Student: A glutamate sits among the strands of this site, paired with a lysine from an antibody Fv. The target is a DUF2262 domain-containing protein from Bacteroidota.

Target: MGIFGNLFGSKKLKTTDSDFGEIESFSTRGNDVGWQVNKRFLNCNIEILIAGNKDGISENQKRILLNALNNETEIKSESEKALKEPFENAEIEFVSIEEHFELKGISVGDEGFEMAFQEKEGQNNFFNVHFENNKQVGVSIDG

Starting Fv: VH: QVQLQQSDAELVKPGASVKISCKASGYTFKFFKIHWVKQKPEQGLEWIGYIIPRIGLAKYNEKFKGKATLTADKSSSTAYMQLNSLTSEDSAVYFCKMNSVQYWGQGTTLTVSS VL: DIVMTQSQKFMSTSLGNRVSVTCKASQNINSFLAWFQQKPGQSPKTLIYSASKRYSGVPDRFTGSGSGTDFTLTINNVQSEDLAEYFCQQLNGYSRTFGGGTKLEIK

Co-folded model of the target and the binder:
Amino acid sequence: MGIFGNLFGSKKLKTTDSDFGEIESFSTRGNDVGWQVNKRFLNCNIEILIAGNKDGISENQKRILLNALNNETEIKSESEKALKEPFENAEIEFVSIEEHFELKGISVGDEGFEMAFQEKEGQNNFFNVHFENNKQVGVSIDG
Amino acid sequence: QVQLQQSDAELVKPGASVKISCKASGYTFKFFKIHWVKQKPEQGLEWIGYIIPRIGLAKYNEKFKGKATLTADKSSSTAYMQLNSLTSEDSAVYFCKMNSVQYWGQGTTLTVSS
Amino acid sequence: DIVMTQSQKFMSTSLGNRVSVTCKASQNINSFLAWFQQKPGQSPKTLIYSASKRYSGVPDRFTGSGSGTDFTLTINNVQSEDLAEYFCQQLNGYSRTFGGGTKLEIK
């Protein structure tokens, strides 16, 4: 893999992953390479961002991601548990994920992943739901 | 309440690198995105990118790819931005922010002078 | 990335007047837009989110409008403390680009 065209702006790397086909970098920083995969998940078109290296996506990262993508019902249920709590605390009715949020992406690391749900109303904040072993382990709200 | 404390002002020469720190107080630092913003008086505010400390993933504005490197240390609740190959165009105030609408650091002034 | 354009860099007005600051996005961002106020020597402060909703503690004289690509911040009954620079920021997805800013001068 060569670096192309410093003269013409940002460089993108490409590699072939055995499970995701041809994938493309969105960032490079020495050996650290962020890889992007576009998928449909929870009835949304999403960006999947993976904190890999110049050799691609690790086997562990692929296992984490595939385990999530292949268990959509479980992921949705766990997401609802995390997303409902702020509504209950504010005494606001939670109708459904689809009614309140648009899933924008998944970010994958070595220990788990984050799902970024953006509010359709309100402050347009992200509700970031963090996962380990397909169970939610934390939520942050940011804009 | 979350507070963001940035490192002190820097005066550096062209071609050097600098690393600006942003220390947060709070239990959930690792679950938040930490954003970085550049401000020059005549050019306004420019979003540089963010890092997700728990994931270790950073995403950058296209303009700053190759210029900025974002990292985080979860154990010290500190995010870092390294700027490389400095030129006078990099002289600016740099802000970190957690929860992009509420929590801004105080800013770090970088002066690149030959 | 989505480019945000504030075509007027400077505006001048008098106390009590009405001013409008405009912001244009290079592509549709629905209502994913915020407005910030920055006074000299201070960090930016949120005024408006979701294009039209005032942030807590922001006076009623600040209103936001628009959707899609064209957005406006209107300041009614301008006060001396409104001397500041005003920025829009798109919030559509992960990238968070800002407009170039509009400096408001009070005569």
């Amino acid at each position: 893999m060569g670096i192309f065209g410093n003269l013409f702006g940002s460089k993108k790397l490409k590699t072939t992953d055995s499970d995701f086909g041809e994938i493309e970098s969105f960032s490079t920083r020495g050996n650290d390479v962020g890889w992007q995969v576009n998928k449909r998940f929870l009835n949304c078109n999403i960006e999947i961002l993976i904190a890999g290296n110049k050799d691609g996506i690790s086997e562990n990262q692929k296992r984490i991601l595939l385990n999530a993508l292949n268990n959509e019902t479980e992921i949705k249920s766990e997401s609802e548990k995390a997303l409902k709590e702020p509504f209950e605390n504010a005494e606001i009715e939670f109708v459904s994920i689809e009614e309140h949020f648009e899933l924008k992406g998944i970010s994958v690391g070595d220990e788990g992943f984050e799902m970024a749900f953006q509010e359709k109303e309100g402050q347009n904040n992200f509700f970031n739901v963090h996962f380990e072993n397909n169970k939610q382990v934390g939520v942050s709200i940011d804009g | 309440q979350v507070q963001l404390q940035q490192s002190d002002a820097e005066l550096v020469k062209p071609g050097a690198s600098v690393k600006i720190s942003c220390k947060a107080s709070g239990y959930t630092f690792k679950f938040f995105k930490i954003h970085w913003v550049k401000q020059k008086p005549e050019q306004g505010l420019e979003w540089i990118g963010y890092i997700i400390p728990r994931i270790g993933l950073a995403k950058y504005n296209e303009k700053f790819k190759g210029k900025a490197t974002l990292t985080a240390d979860k154990s010290s609740s500190t995010a870092y931005m390294q700027l490389n190959s400095l030129t006078s165009e990099d002289s600016a105030v740099y802000f970190c922010k957690m929860n992009s609408v509420q929590y801004w650091g105080q800013g770090t002034t970088l002066t690149v002078s030959s | 990335d989505i480019v945000m354009t504030q075509s007027q860099k400077f505006m001048s007005t008098s106390l009590g007047n009405r001013v409008s600051v405009t912001c244009k996005a290079s592509q549709n961002i629905n209502s994913f837009l915020a407005w910030f106020q920055q006074k000299p020597g201070q960090s930016p402060k949120t005024l408006i989110y979701s294009a039209s909703k005032r942030y807590s503690g922001v006076p009623d004289r600040f209103t936001g409008s628009g959707s899609g690509t064209d957005f406006t911040l209107t300041i009614n009954n301008v006060q001396s403390e409104d001397l500041a620079e005003y920025f829009c920021q798109q919030l559509n997805g992960y990238s968070r680009t800002f407009g170039g800013g509009t400096k408001l001068e009070i005569k």

Tutor: Every structure and binding effect here is a computed judgment of a modelled interface, not a measurement. Numbering runs sequentially along each chain, without an antibody scheme, and the starting Fv is our initial reference.

Student: What does heavy-chain R54A + light-chain Y55H do? The CDR-H2 arginine hydrogen-bonds to target H130 and the F131 backbone and salt-bridges E132; the tyrosine has no steady contact.

Tutor: Predicted affinity falls sharply, and no reliable pose emerges. Losing the arginine's polar network is a plausible cause, though the substitutions aren't separated.

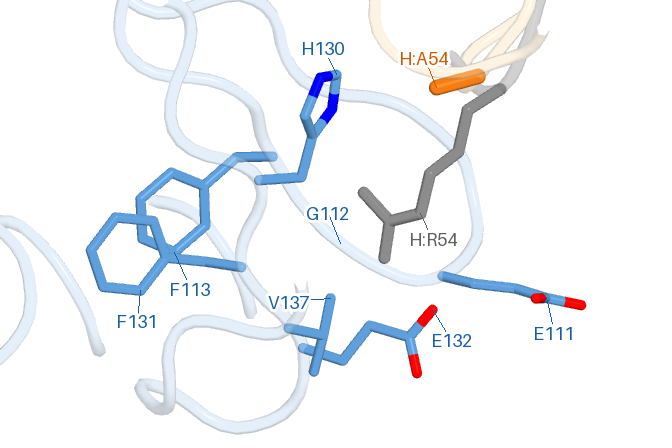
Heavy-chain R54A near target H130, F131 and E132, with the old side chain gray, the new one orange and target residues blue. These views use one predicted model apiece and draw its polar contacts as dashes; only those that persist from model to model count as bonds in the text.

Student: And heavy-chain F31M + V101T? F31, in CDR-H1, lies against target H130 and G138, its backbone bonding to H130 and S140. V101 has no consistent partner.

Tutor: The pair is predicted to be strongly deleterious, leaving the placement uncertain. Flexible methionine may be a poor substitute for a flat ring against histidine.

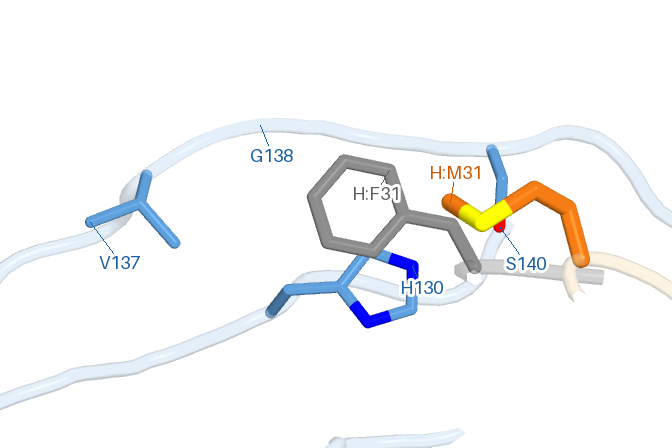
Heavy-chain F31M beside target H130, G138 and S140.

Student: Heavy-chain R54G + A58T changes that arginine again, plus an alanine grazing target F26 and S27.

Tutor: Computed binding goes far down, with no dependable pose. Glycine, like alanine, strips away the long side chain, which adds to the suspicion that it matters.

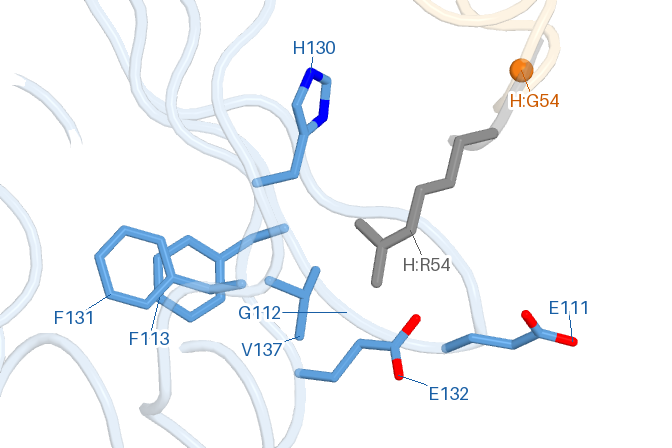
Heavy-chain R54G with target H130, F131 and E132.

Student: What about heavy-chain K33R + light-chain F32Y? The lysine pairs with that glutamate, target E114, and hydrogen-bonds to N128. The phenylalanine rests on target Q118 and N124.

Tutor: Predicted affinity rises, and this mutant becomes the reference. Arginine keeps the salt bridge, tyrosine keeps the packing, and heavy-chain F31 gains target V137. Several hydrogen bonds disappear, so the contacts don't readily explain the gain.

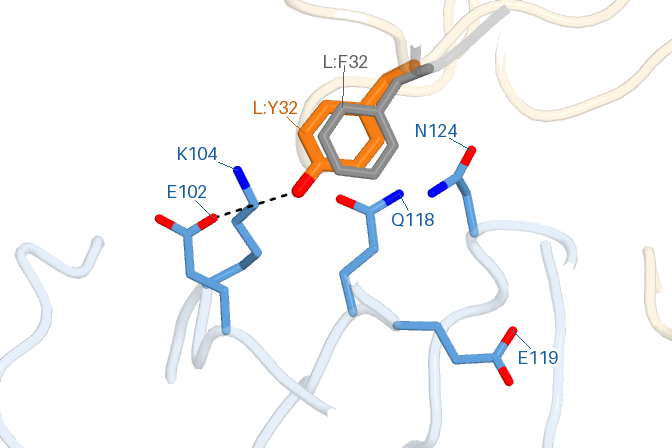
Light-chain F32Y among target E102, Q118 and N124.

Student: In heavy-chain G56V + S100H, the glycine only brushes target A51, and the serine D142 and G143. Does extra bulk matter?

Tutor: It is predicted to be neutral, so the reference stays. Histidine hydrogen-bonds to target G143, while valine still hardly reaches A51. Lost contacts elsewhere, including with target V137, may offset the gains.

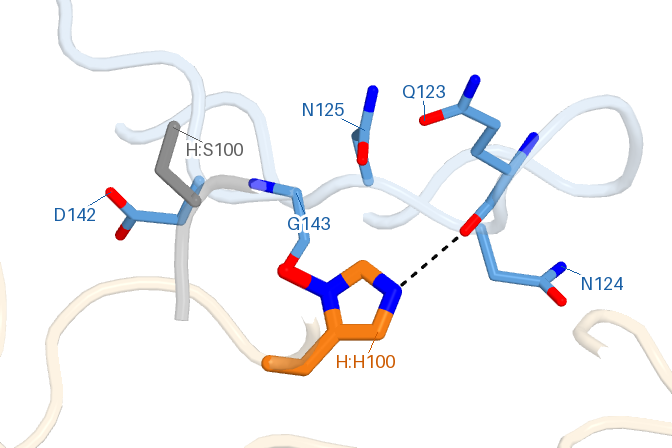
Heavy-chain S100H near target D142 and G143, with the old binder overlaid on the new pose.

Student: How does heavy-chain R33L + Y50V fare? R33 salt-bridges target E114, and Y50 makes no stable contact.

Tutor: It is predicted to strengthen binding, and both substitutions carry forward. The pose shifts: leucine meets target F126 and bonds through its backbone to D142, while heavy-chain R54 takes over target E114. Heavy-chain V50 has no steady contact, and F31 loses several. Perhaps the pair gains hydrophobic packing while keeping the glutamate partnered.

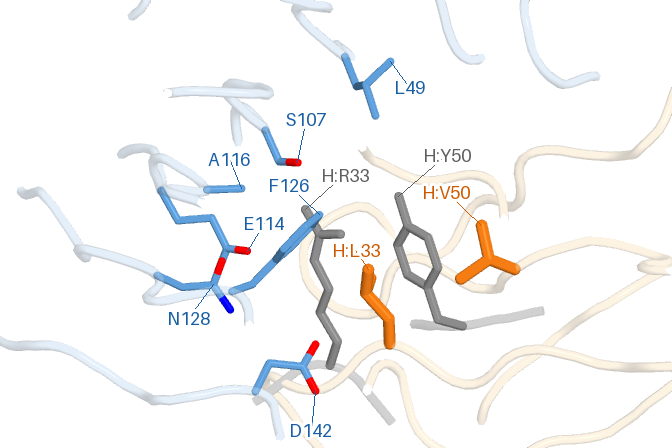
Heavy-chain R33L + Y50V with target E114, F126 and D142.

Student: Take heavy-chain L33R + light-chain Y32F. Leucine has those contacts, and tyrosine now hydrogen-bonds to target E102 while touching K104, Q118 and N124.

Tutor: Computed binding goes down. Arginine bridges target E114 and D142, but heavy-chain R54 loses its salt bridge, and phenylalanine lacks the hydroxyl for target E102. The new charge pairs apparently fail to compensate.

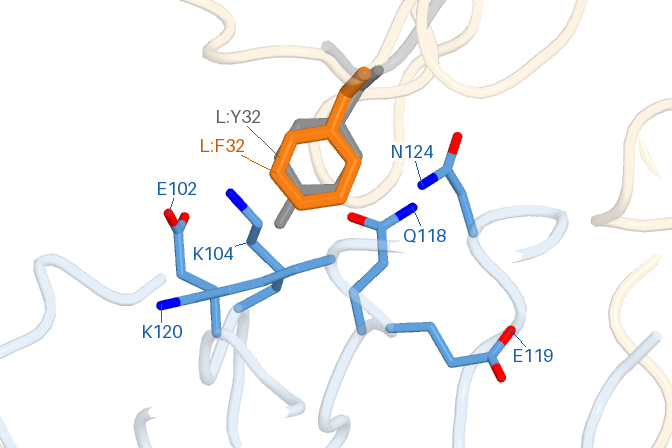
Light-chain Y32F beside target E102, K104 and Q118.

Student: Light-chain Y32W + G93V replaces the same tyrosine and a CDR-L3 glycine whose backbone bonds to target Q118. What happens?

Tutor: Predicted affinity falls steeply, and the complex has no trustworthy arrangement. Tryptophan might crowd the site, or valine might restrict a backbone shape that glycine allows.

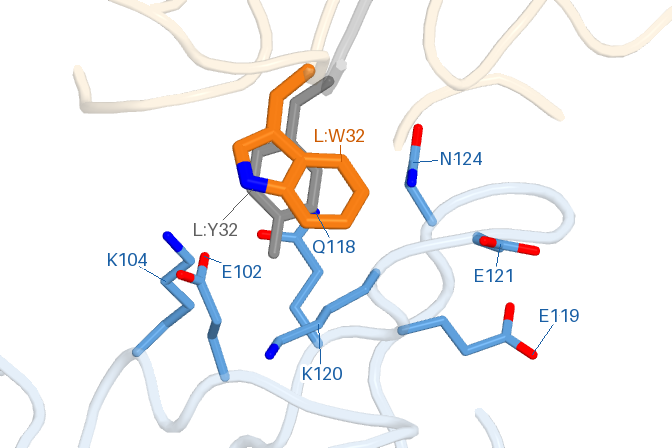
Light-chain Y32W overlaid on the earlier pose, near target E102, Q118 and N124.

Student: And heavy-chain R54L + light-chain Y32F? The arginine currently lies against target E114 in a salt bridge, and the tyrosine bonds to E102.

Tutor: Computed binding is about level, and the reference stands. Leucine contacts target S107 and E114; phenylalanine covers K104, Q118, K120 and N124. In this pose, bulk at heavy-chain 54 may suffice without charge. It also hints that heavy-chain L33R drove the decline when paired with this phenylalanine.

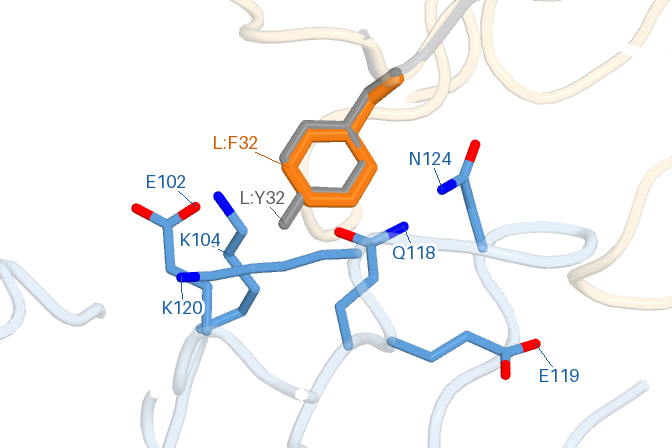
Light-chain Y32F with target K104, Q118, K120 and N124.

Student: What of heavy-chain L57M + V101Q? Leucine sits against target F26 and A51, and valine against Q123.

Tutor: This mutant is predicted to be beneficial and becomes the reference. Methionine lies along target F26 through R29 and D32 through G34, probably because an unbranched chain can follow those strands. Glutamine only skims the target, but neighbouring heavy-chain S100 trades a hydrogen bond to target G143 for one to N125, so either substitution could contribute.

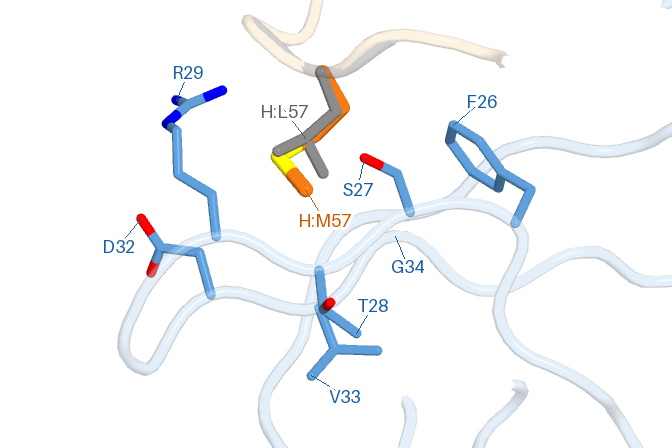
Heavy-chain L57M alongside target F26 through R29 and D32 through G34.

Student: Heavy-chain F32Q + M57E changes that methionine and a phenylalanine resting on target D142.

Tutor: It is predicted to weaken binding greatly, with no convincing pose. Burying a carboxylate near target F26 could be costly, as could losing the aromatic ring.

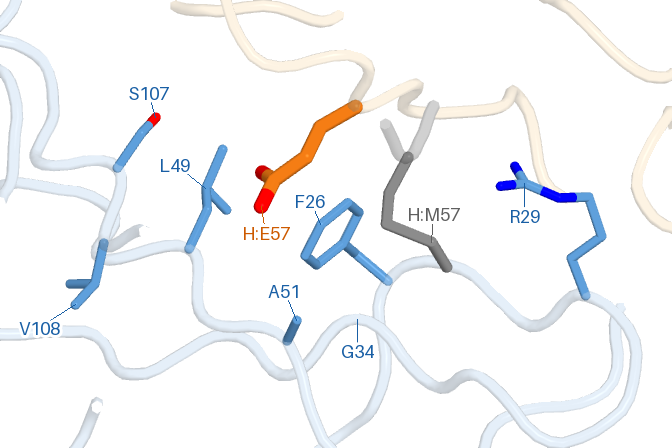
Heavy-chain M57E overlaid on the earlier pose, near target F26, R29 and L49.

Student: How about heavy-chain L33V + light-chain S31T? Leucine engages target F126 and D142, while serine scarcely meets N124.

Tutor: Predicted affinity falls a long way. Valine misses target F126 and only grazes D142, which also loses packing from heavy-chain F32 and N99. Threonine remains peripheral. The likelier cause is valine's shorter reach.

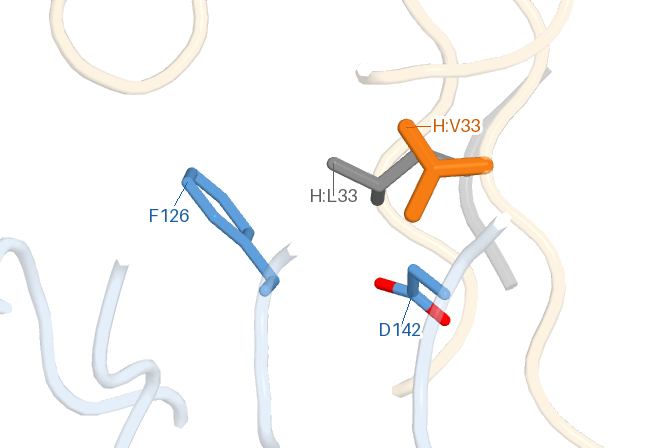
Heavy-chain L33V with target F126 and D142.

Student: Consider heavy-chain A58V + light-chain N92W. The alanine's backbone hydrogen-bonds to target S27, and the asparagine to K104.

Tutor: Together they are predicted to be severely deleterious. With no credible pose, I can only suggest that added bulk disturbs one or both bonds.

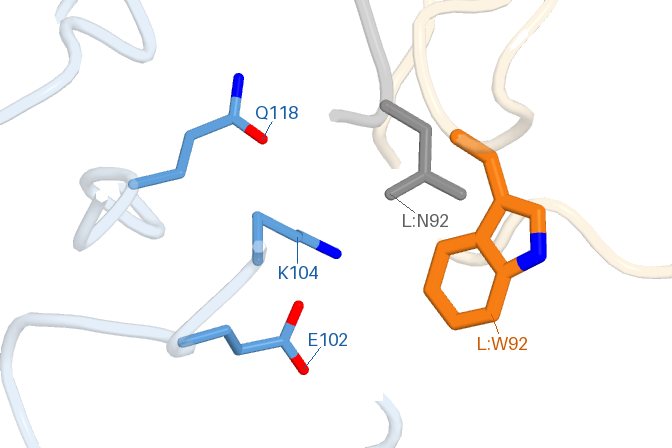
Light-chain N92W overlaid on the earlier pose, near target E102, K104 and Q118.

Student: And heavy-chain F31L + light-chain Y32N? Phenylalanine touches target H130; tyrosine bonds to E102 and spans K104, Q118, K120 and N124.

Tutor: Computed binding goes down. Leucine finds no steady partner, asparagine holds only target N124, and heavy-chain S100 loses its bond to target N125. The smaller side chains seem unable to cover what the rings do.

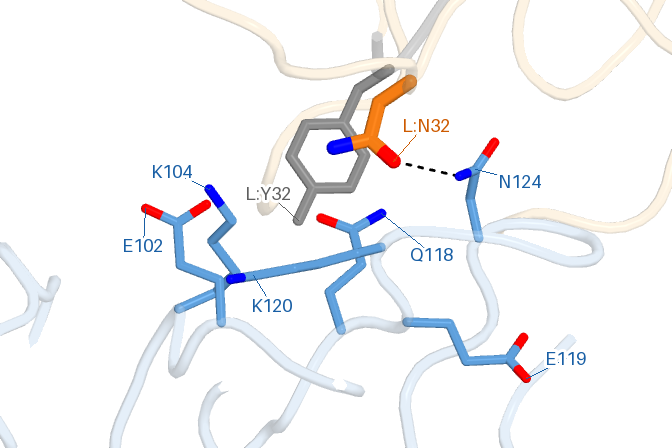
Light-chain Y32N among target E102, Q118 and N124.

Student: What follows from heavy-chain F32I + light-chain Y94R? The phenylalanine contacts target D142, and the tyrosine lies across E47, L49, G105 and F126.

Tutor: Predicted affinity falls heavily, and the pose is unresolved. Arginine may suit that partly hydrophobic patch poorly, and isoleucine may not reproduce a ring's packing.

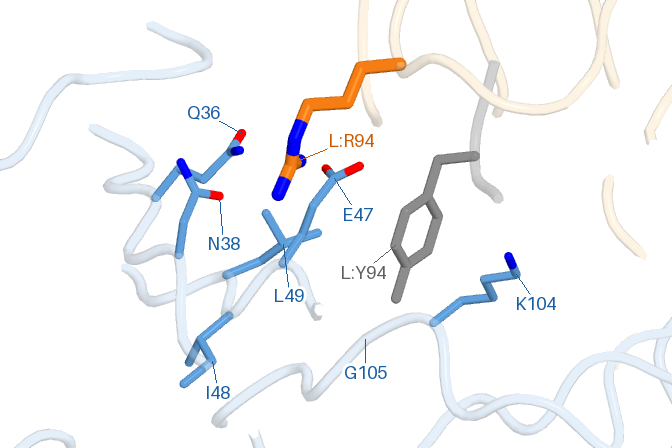
Light-chain Y94R overlaid on the earlier pose, near target E47, L49 and G105.

Student: Which design comes out best overall?

Tutor: The one carrying heavy-chain K33L + Y50V + L57M + V101Q and light-chain F32Y. Its predicted binding is far better than the start's, with a confidently modelled interface.

Final Fv: VH: QVQLQQSDAELVKPGASVKISCKASGYTFKFFLIHWVKQKPEQGLEWIGVIIPRIGMAKYNEKFKGKATLTADKSSSTAYMQLNSLTSEDSAVYFCKMNSQQYWGQGTTLTVSS VL: DIVMTQSQKFMSTSLGNRVSVTCKASQNINSYLAWFQQKPGQSPKTLIYSASKRYSGVPDRFTGSGSGTDFTLTINNVQSEDLAEYFCQQLNGYSRTFGGGTKLEIK

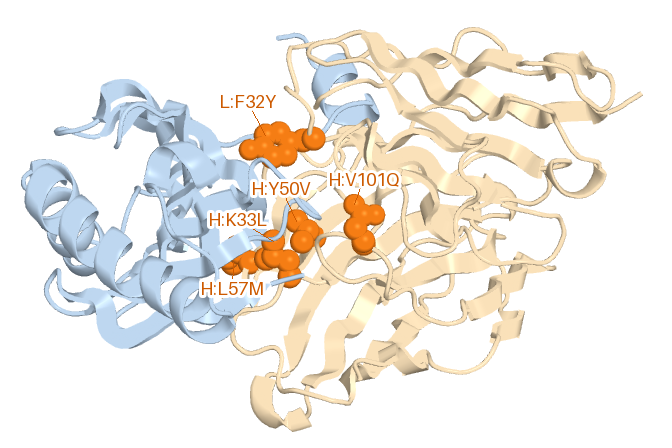
The whole final complex, with the target pale blue, the binder pale orange and side chains that differ from the start as orange spheres.

Student: So what does this target want from a binder?

Tutor: The predictions favor side chains that spread across its strands, though paired substitutions make individual assignments tentative. On the heavy chain, that means leucine at 33 reaching target F126, methionine at 57 along the strands around target F26, and rings at 31 and 32 against target H130 and D142. Heavy-chain 54 seems to need bulk, with arginine or leucine serving beside target E114.

On the light chain, they favor tyrosine at 32 by target E102 and Q118, with phenylalanine apparently tolerable, and tyrosine at 94 over target L49 and F126. They argue against trading away these rings, shortening heavy-chain 33 or truncating 54, putting charge at heavy-chain 57 or light-chain 94, and enlarging heavy-chain 58 or light-chain 92 and 93.